The target was a cysteine methyltransferase from Eubacteriales.

Target sequence: MDIYRRMEEVFRRIPDGCVTTYGQVALLCGAPRHSRQVGYALRTNRLGDVPAFRVINSKGFLSGAAAFDYPGQQKKLLEQDGIRVDSTEDGDRVDLKQYGWKPSIDEAEELYALFRKLGI

Starting minibinder sequence: QSEEQLDRDLEEELKYMDVADVFFLLKNVPHLPDPKATVKVVLKMSKNPDVRKFAKKVLKEVEQ

Predicted structure:
Amino acid sequence: MDIYRRMEEVFRRIPDGCVTTYGQVALLCGAPRHSRQVGYALRTNRLGDVPAFRVINSKGFLSGAAAFDYPGQQKKLLEQDGIRVDSTEDGDRVDLKQYGWKPSIDEAEELYALFRKLGI
Amino acid sequence: QSEEQLDRDLEEELKYMDVADVFFLLKNVPHLPDPKATVKVVLKMSKNPDVRKFAKKVLKEVEQ
């Protein structure tokens, strides 16, 4: 399993105006128990040019500044995409119910078939 | 990472998943390299009767 190649394919499929979670990326990679590895990849820039700004945690909080060039960059990118970001006492937050990506089973099966075809 | 740590990461994700997200996870299980381990975490964490019934069906299918 080449999880970094898989992550790149998953990121390409996140629709405009949507966010996803570390756990959902991990699931679509075929590794639902490896959500921390997604976070590691983003923090250490292991991936190519991917829309890292679309990944938030399962509580809806934005990623830490380590994955971005300056404080507030993720919020700016999300807002430019039409996603509302709420400032709370505990940090910047996005409503996952409203903006969360809901891939179909067919989309997930296409990814798994692609991974088998490419041997990743 | 030990199997226990991997299970804990998924347990944390499951705390915040709605029922529809849990069903989506369960529908993907047959495609996973570790289908039994994944379903067992769902059975450990979920109290929803419909989720549990479907998870048991999936576990039975992947054990064949």

None of these binders was made or assayed, and all structures and effects on binding are predictions.

## Step 1: Phe24Trp

Phe24Trp, in the binder's second helix, gave a far lower predicted affinity than the starting design, which remained the running best. The phenylalanine had rested against target Leu27, Leu28, Pro103 and Ile105. Tryptophan exchanged Pro103 for Ala108, while hydrogen bonds from binder Glu13 to target Ser35 and from binder His31 to target Glu109 disappeared. The larger ring probably could not fit this hydrophobic patch without disturbing the rest of the interface.

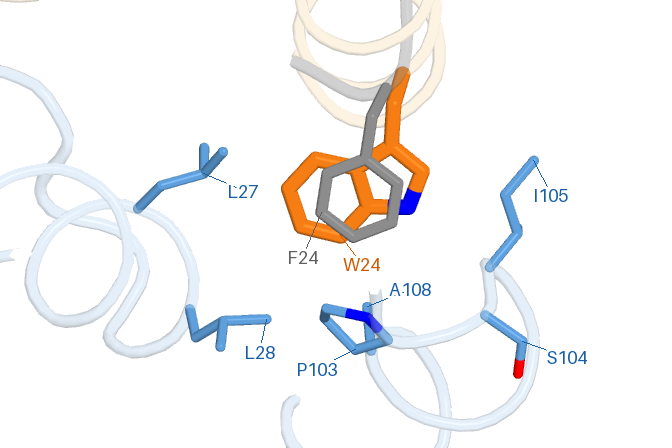
Phe24Trp, with the old side chain in gray, the new one in orange, and target Leu27, Leu28, Pro103, Ser104, Ile105 and Ala108 in blue. In every panel, a dashed line is a polar contact in that particular model; the text counts only contacts that most of the models share.

## Step 2: Leu6Lys

In the binder's first helix, Leu6Lys was predicted to diminish binding and was not kept. Lysine lay against target Arg33 and His34, as leucine had, but brought a positive charge close to the arginine. Repulsion may have contributed, along with the loss of leucine's particular shape.

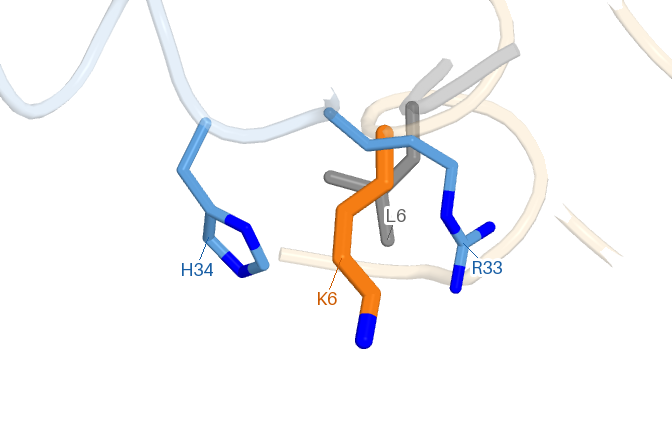
Leu6Lys beside target Arg33 and His34.

## Step 3: Glu3Trp

Predicted affinity was much lower with Glu3Trp, near the start of the first helix, and the mutation was dropped. Glutamate had formed a salt bridge with target Arg33, whereas tryptophan only grazed that residue. Binder Glu13 also lost its hydrogen bond to target Ser35. A large aromatic surface was apparently no substitute for a complementary charge.

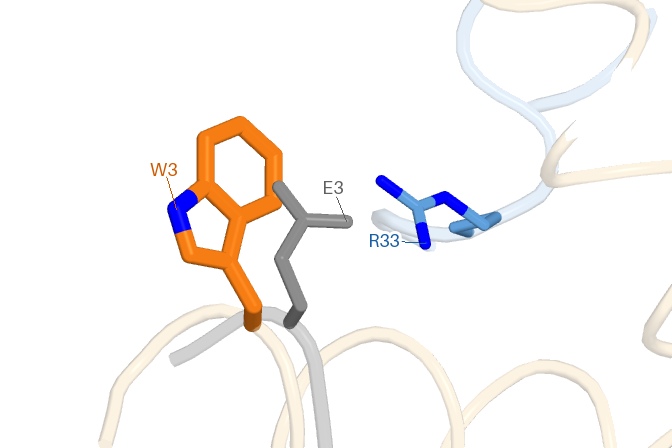
Glu3Trp with target Arg33.

## Step 4: Tyr16Trp

Tyr16Trp, further along the first helix, left predicted affinity about the same, so tyrosine stayed. Either ring lay against Ser58 and Lys59 in a target loop. New contacts from binder Phe24 to target Ser104 and from binder Asn28 to target Leu27 brought no evident benefit. This site seemed to accept aromatic rings of either size.

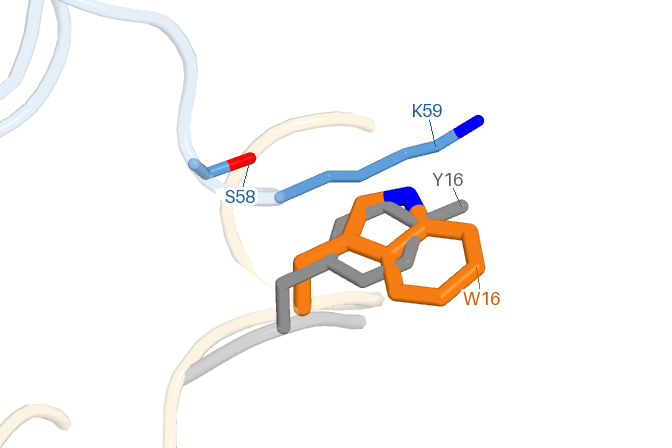
Tyr16Trp next to target Ser58 and Lys59.

## Step 5: Leu6Ile

The first-helix mutation Leu6Ile was predicted to diminish binding greatly and was discarded. Isoleucine still touched target Arg33 and His34, and binder Ala37 gained contact with that arginine, but binder Glu13 lost both its packing and its hydrogen bond with target Ser35. Isoleucine branches closer to the backbone than leucine and may have changed how the helix sat. Since it fared even less well than lysine, shape appeared to matter here beyond hydrophobicity.

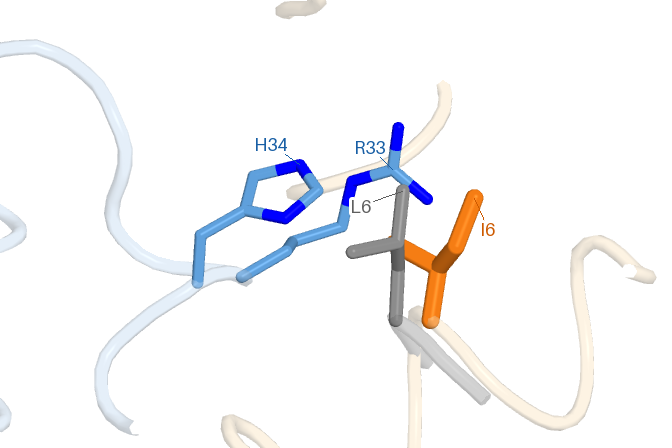
Leu6Ile with target Arg33 and His34.

## Step 6: Thr38Phe

With Thr38Phe, in the binder's third helix, predicted affinity was far lower, and threonine was retained. It had only brushed target Pro32 and Arg33. The phenylalanine variant could not be placed reliably on the target, so its contacts offered no explanation. Lack of room for a bulky ring was one possibility.

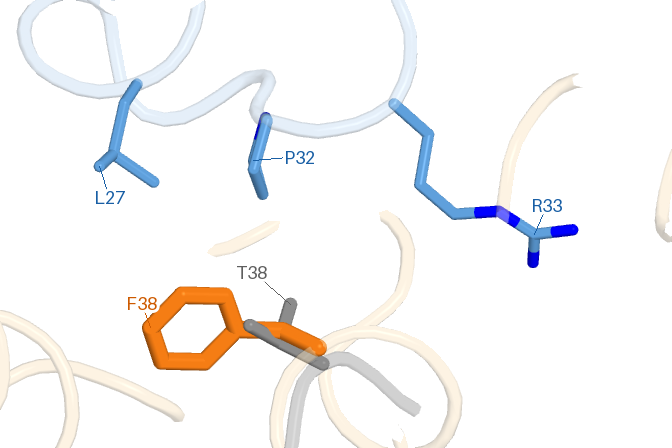
Thr38Phe shown with target Leu27, Pro32 and Arg33.

## Step 7: Asp7Ser

Asp7Ser, in the first helix, lowered predicted affinity and was set aside. Aspartate had made a salt bridge with target Arg33, which the neutral serine scarcely reached. Binder Asn28 gained contact with target Leu27, while binder Glu13 lost its hydrogen bond to target Ser35. As at binder position 3, the missing charge pair was the likeliest cause.

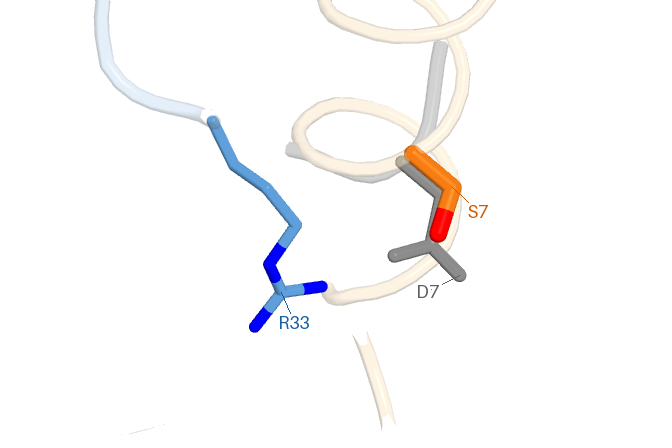
Asp7Ser near target Arg33.

## Step 8: His31Asn

Predicted binding was essentially unchanged by His31Asn, in the second helix, and the running best stood. Histidine had leaned on target Glu109 and Tyr112 and formed a hydrogen bond with the glutamate. Asparagine kept only the tyrosine contact, while binder Phe24 gained one with target Ser104. The hydrogen bond seemed to be worth little, as is common where water competes for the same polar groups.

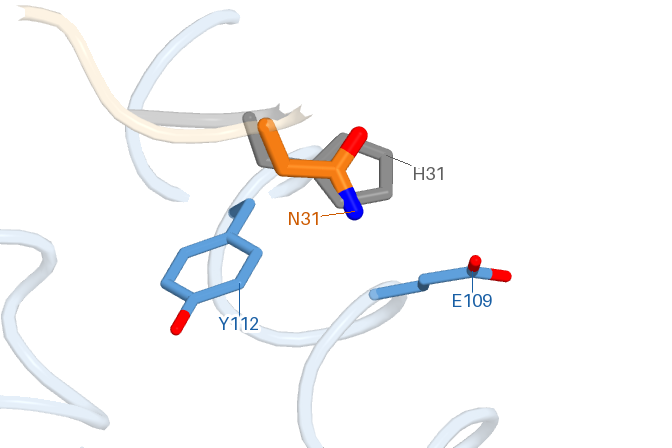
His31Asn alongside target Glu109 and Tyr112.

## Step 9: Phe24Ile

A much lower predicted affinity followed Phe24Ile, in the second helix, and it was not adopted. Isoleucine held on to target Leu27 and Ile105 and reached Ala108, but gave up Leu28 and Pro103. Its neighbors changed partners too. Binder Asp21 left target Lys102 for Gln24 and Leu27, and binder Lys27 left target Ile105 for a salt bridge with Glu109. Taken with the tryptophan result, this suggested that the patch was matched to the size and flat shape of a phenyl ring.

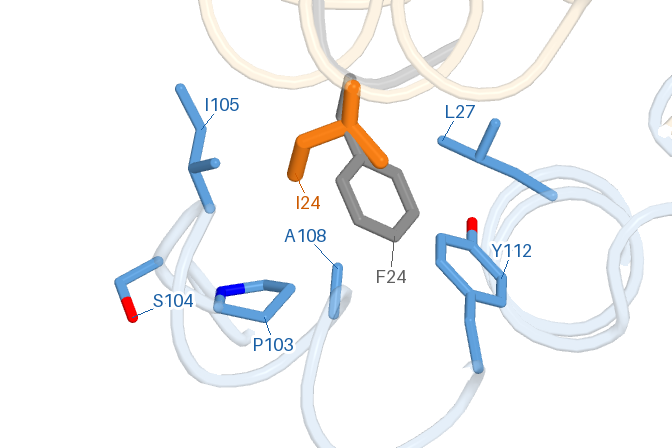
Phe24Ile, with the old binder laid onto the new pose, among target Leu27, Pro103, Ser104, Ile105, Ala108 and Tyr112.

## Step 10: Asp18Trp

Asp18Trp, in the loop after the binder's first helix, was predicted to diminish binding sharply and was rejected. Aspartate had made only marginal contact with target Lys102. Tryptophan settled against target Gly100 and Lys102, and the binder shifted. Binder Asp21 lost its salt bridge to Lys102, binder Phe24 moved from target Pro103 toward Ala108 and Tyr112, and binder Lys27 parted from target Ile105. The added contacts probably came at the cost of a better overall arrangement.

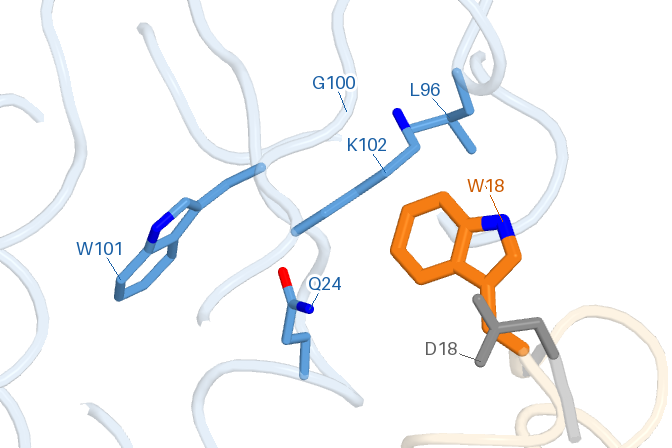
Asp18Trp, with the old binder overlaid on the new pose, near target Gln24, Leu96, Gly100, Trp101 and Lys102.

## Step 11: Val62Ala

Val62Ala, in the binder's fourth helix, gave a higher predicted affinity, and this variant became the running best. Neither valine nor alanine made lasting contact with the target. Binder Asn28 gained contact with target Leu27, but that had also happened in steps 4 and 7 without improvement, so the contacts did not explain the result. Alanine favors helices more than valine does, and an indirect effect through the binder's fold was plausible.

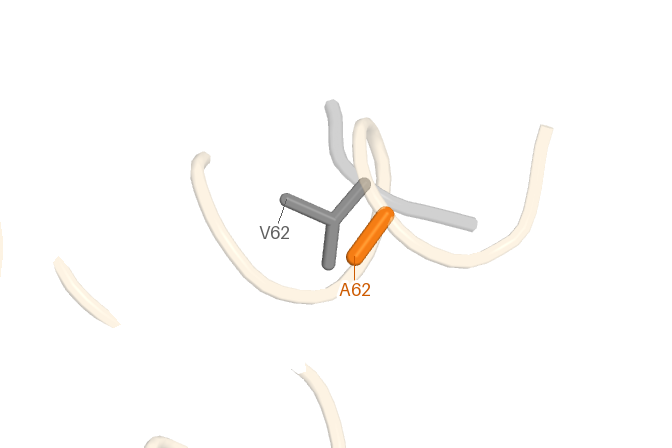
Val62Ala, with no target residue close enough to be drawn.

## Step 12: His31Tyr

Added to the design carrying Ala62, the second-helix mutation His31Tyr made no appreciable difference to predicted affinity, and histidine stayed. Tyrosine preserved the packing with target Glu109 and Tyr112 but not the hydrogen bond to the glutamate. This agreed with the asparagine result: all the residues tried here touched Tyr112, and the hydrogen bond appeared dispensable.

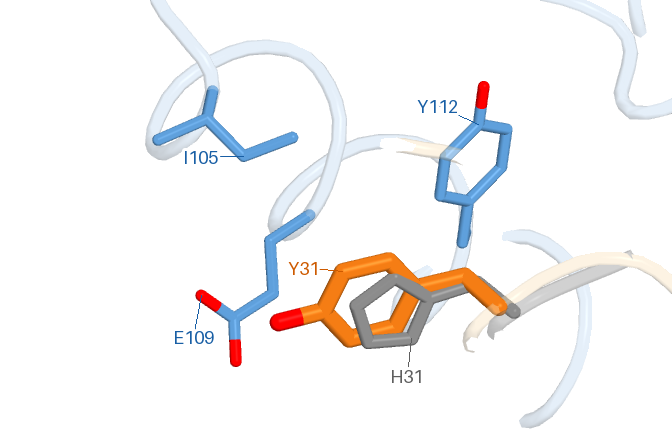
His31Tyr with target Ile105, Glu109 and Tyr112.

## Step 13: Tyr16Arg

Predicted affinity fell far below that of the running best with Tyr16Arg, in the first helix, so tyrosine was kept. Arginine maintained contact with target Ser58 and Lys59 and even formed a hydrogen bond to the serine, but its positive charge sat close to the lysine's. Along the same helix, binder Leu10 came away from target Pro32, and binder Glu13 from target Ser35. Repulsion and the loss of the aromatic ring probably outweighed the new bond.

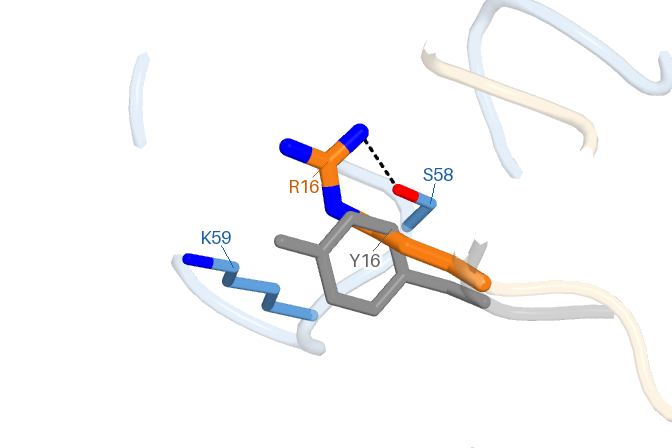
Tyr16Arg beside target Ser58 and Lys59.

## Step 14: Asp7Leu

The first-helix mutation Asp7Leu was predicted to diminish binding severely and went no further. The salt bridge to target Arg33 gave way to a glancing contact. Binder Pro33 also separated from target Met1, and binder Thr38 from target Pro32. Both serine and leucine removed the charge, and leucine may have cost more because it also put nonpolar bulk in a charged neighborhood.

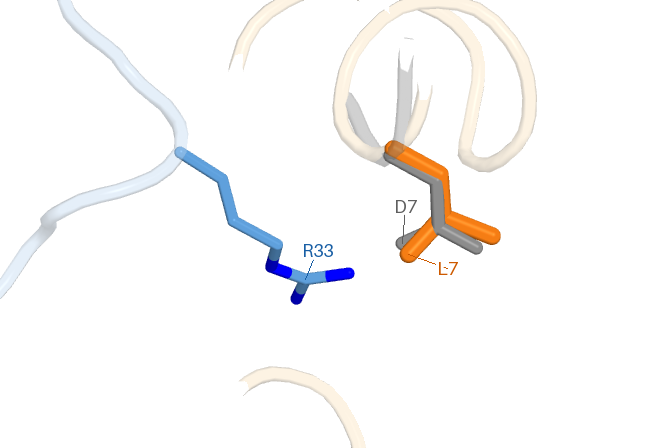
Asp7Leu with target Arg33.

## Step 15: Glu3Tyr

For Glu3Tyr, in the first helix, predicted affinity was far lower, and the running best was unchanged. Tyrosine hardly met target Arg33, with which glutamate had formed a salt bridge, and no contacts changed elsewhere. Aromatic rings can stack against arginine, but neither tyrosine nor tryptophan appeared to do so here. The lost salt bridge was the simplest explanation for both.

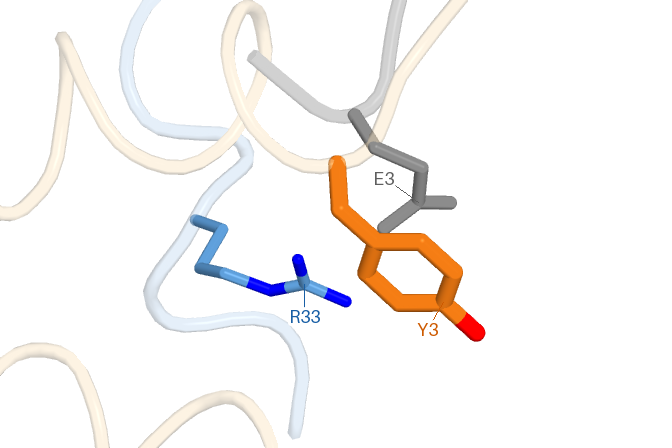
Glu3Tyr near target Arg33.

## Step 16: Leu32Val

Leu32Val, in the loop after the binder's second helix, left predicted binding roughly level and was not carried forward. Like leucine, valine nestled against target Gly30 and Pro32. Binder Asn28 lost its contact with target Leu27 and a hydrogen bond to target Tyr112, and binder Thr38 drew away from target Pro32, all at little apparent cost. A smaller aliphatic side chain seemed sufficient here.

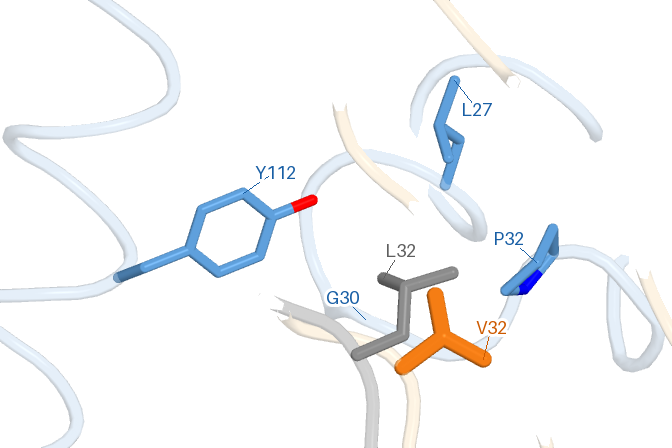
Leu32Val among target Leu27, Gly30, Pro32 and Tyr112.

## Step 17: Leu10Asp

Midway along the first helix, Leu10Asp gave a much lower predicted affinity and was discarded. Leucine had covered target Pro32 and Arg33. The aspartate variant yielded no dependable model of the complex, so any explanation was tentative. Although acids at binder positions 3 and 7 suited that arginine, this position probably needed nonpolar surface, and burying a carboxylate against proline would be costly.

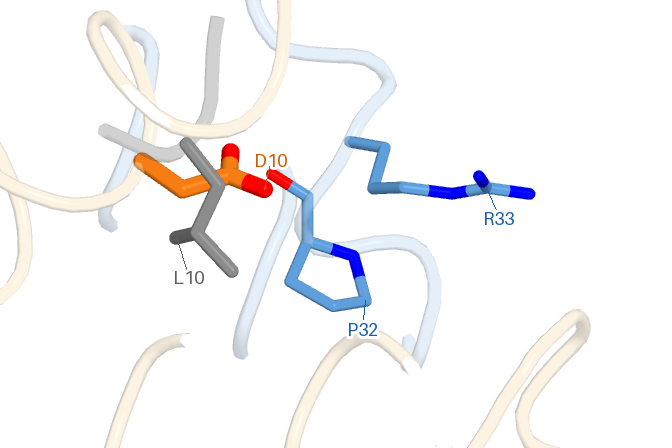
Leu10Asp shown with target Pro32 and Arg33.

## Step 18: Pro33Ser

Pro33Ser, in the loop between the binder's second and third helices, was predicted to boost binding and joined the running best. Proline had rested on target Met1. Serine instead hydrogen-bonded to the backbone of target Gly30, including a link between the two main chains. Binder Asp34 and Ala37 gained packing against target Arg33, while binder Glu13 and Asn28 lost contact with target Ser35 and Leu27, respectively. Proline has neither a backbone NH nor a hydroxyl, so serine probably helped by supplying hydrogen-bond donors and letting the loop settle against the target.

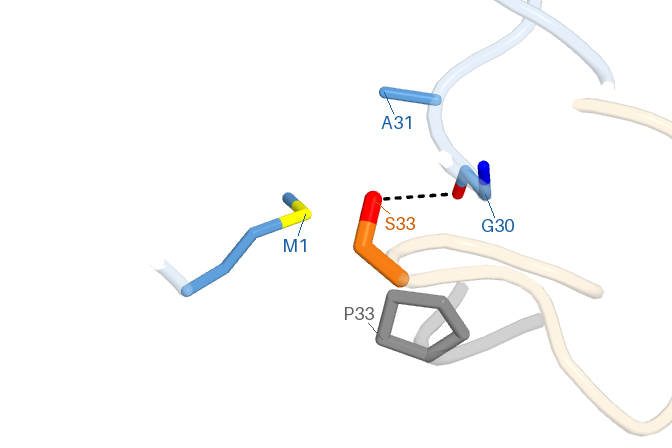
Pro33Ser next to target Met1, Gly30 and Ala31.

## The final design and the target's preferences

The best design of the series combined Val62Ala and Pro33Ser. Its predicted affinity was far higher than that of the starting design, and its interface was modelled with confidence.

Final sequence: QSEEQLDRDLEEELKYMDVADVFFLLKNVPHLSDPKATVKVVLKMSKNPDVRKFAKKVLKEAEQ

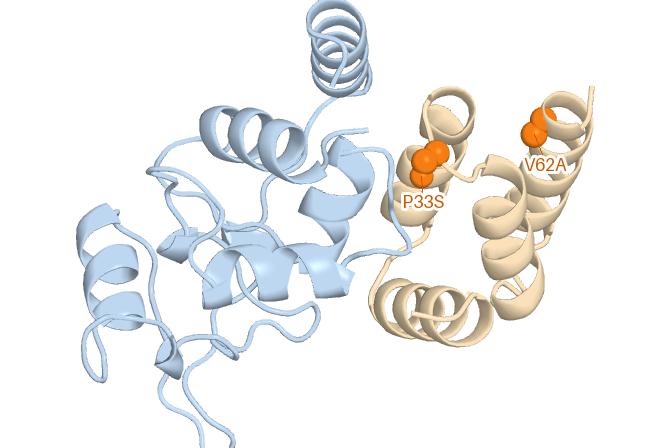
The whole final complex, with the target in pale blue, the binder in pale orange, and the side chains changed by Pro33Ser and Val62Ala as orange spheres.

The predictions favored a binder that surrounded target Arg33 with both charge and packing. Binder Glu3, Asp7 and Asp34 formed salt bridges to it, and every replacement of Glu3 or Asp7 lowered predicted affinity. Leucine was preferred beside it at binder positions 6 and 10. The target's hydrophobic patch around Leu27, Leu28, Pro103 and Ile105 favored phenylalanine at binder position 24 over either tryptophan or isoleucine.

Elsewhere on the binder, the predictions favored an aromatic ring at position 16, a serine able to bond to the target backbone at 33, and alanine at 62, away from the interface. Positions 31 and 32 tolerated the alternatives tried. Binder Asp9 and Asp21 paired with target Arg36 and Lys102, though neither was mutated to test its worth. The changes to avoid, by these predictions, were positive charge near target Arg33 or Lys59, branching close to the backbone at binder position 6, an acid at 10, and bulky rings at the marginal positions 18 and 38.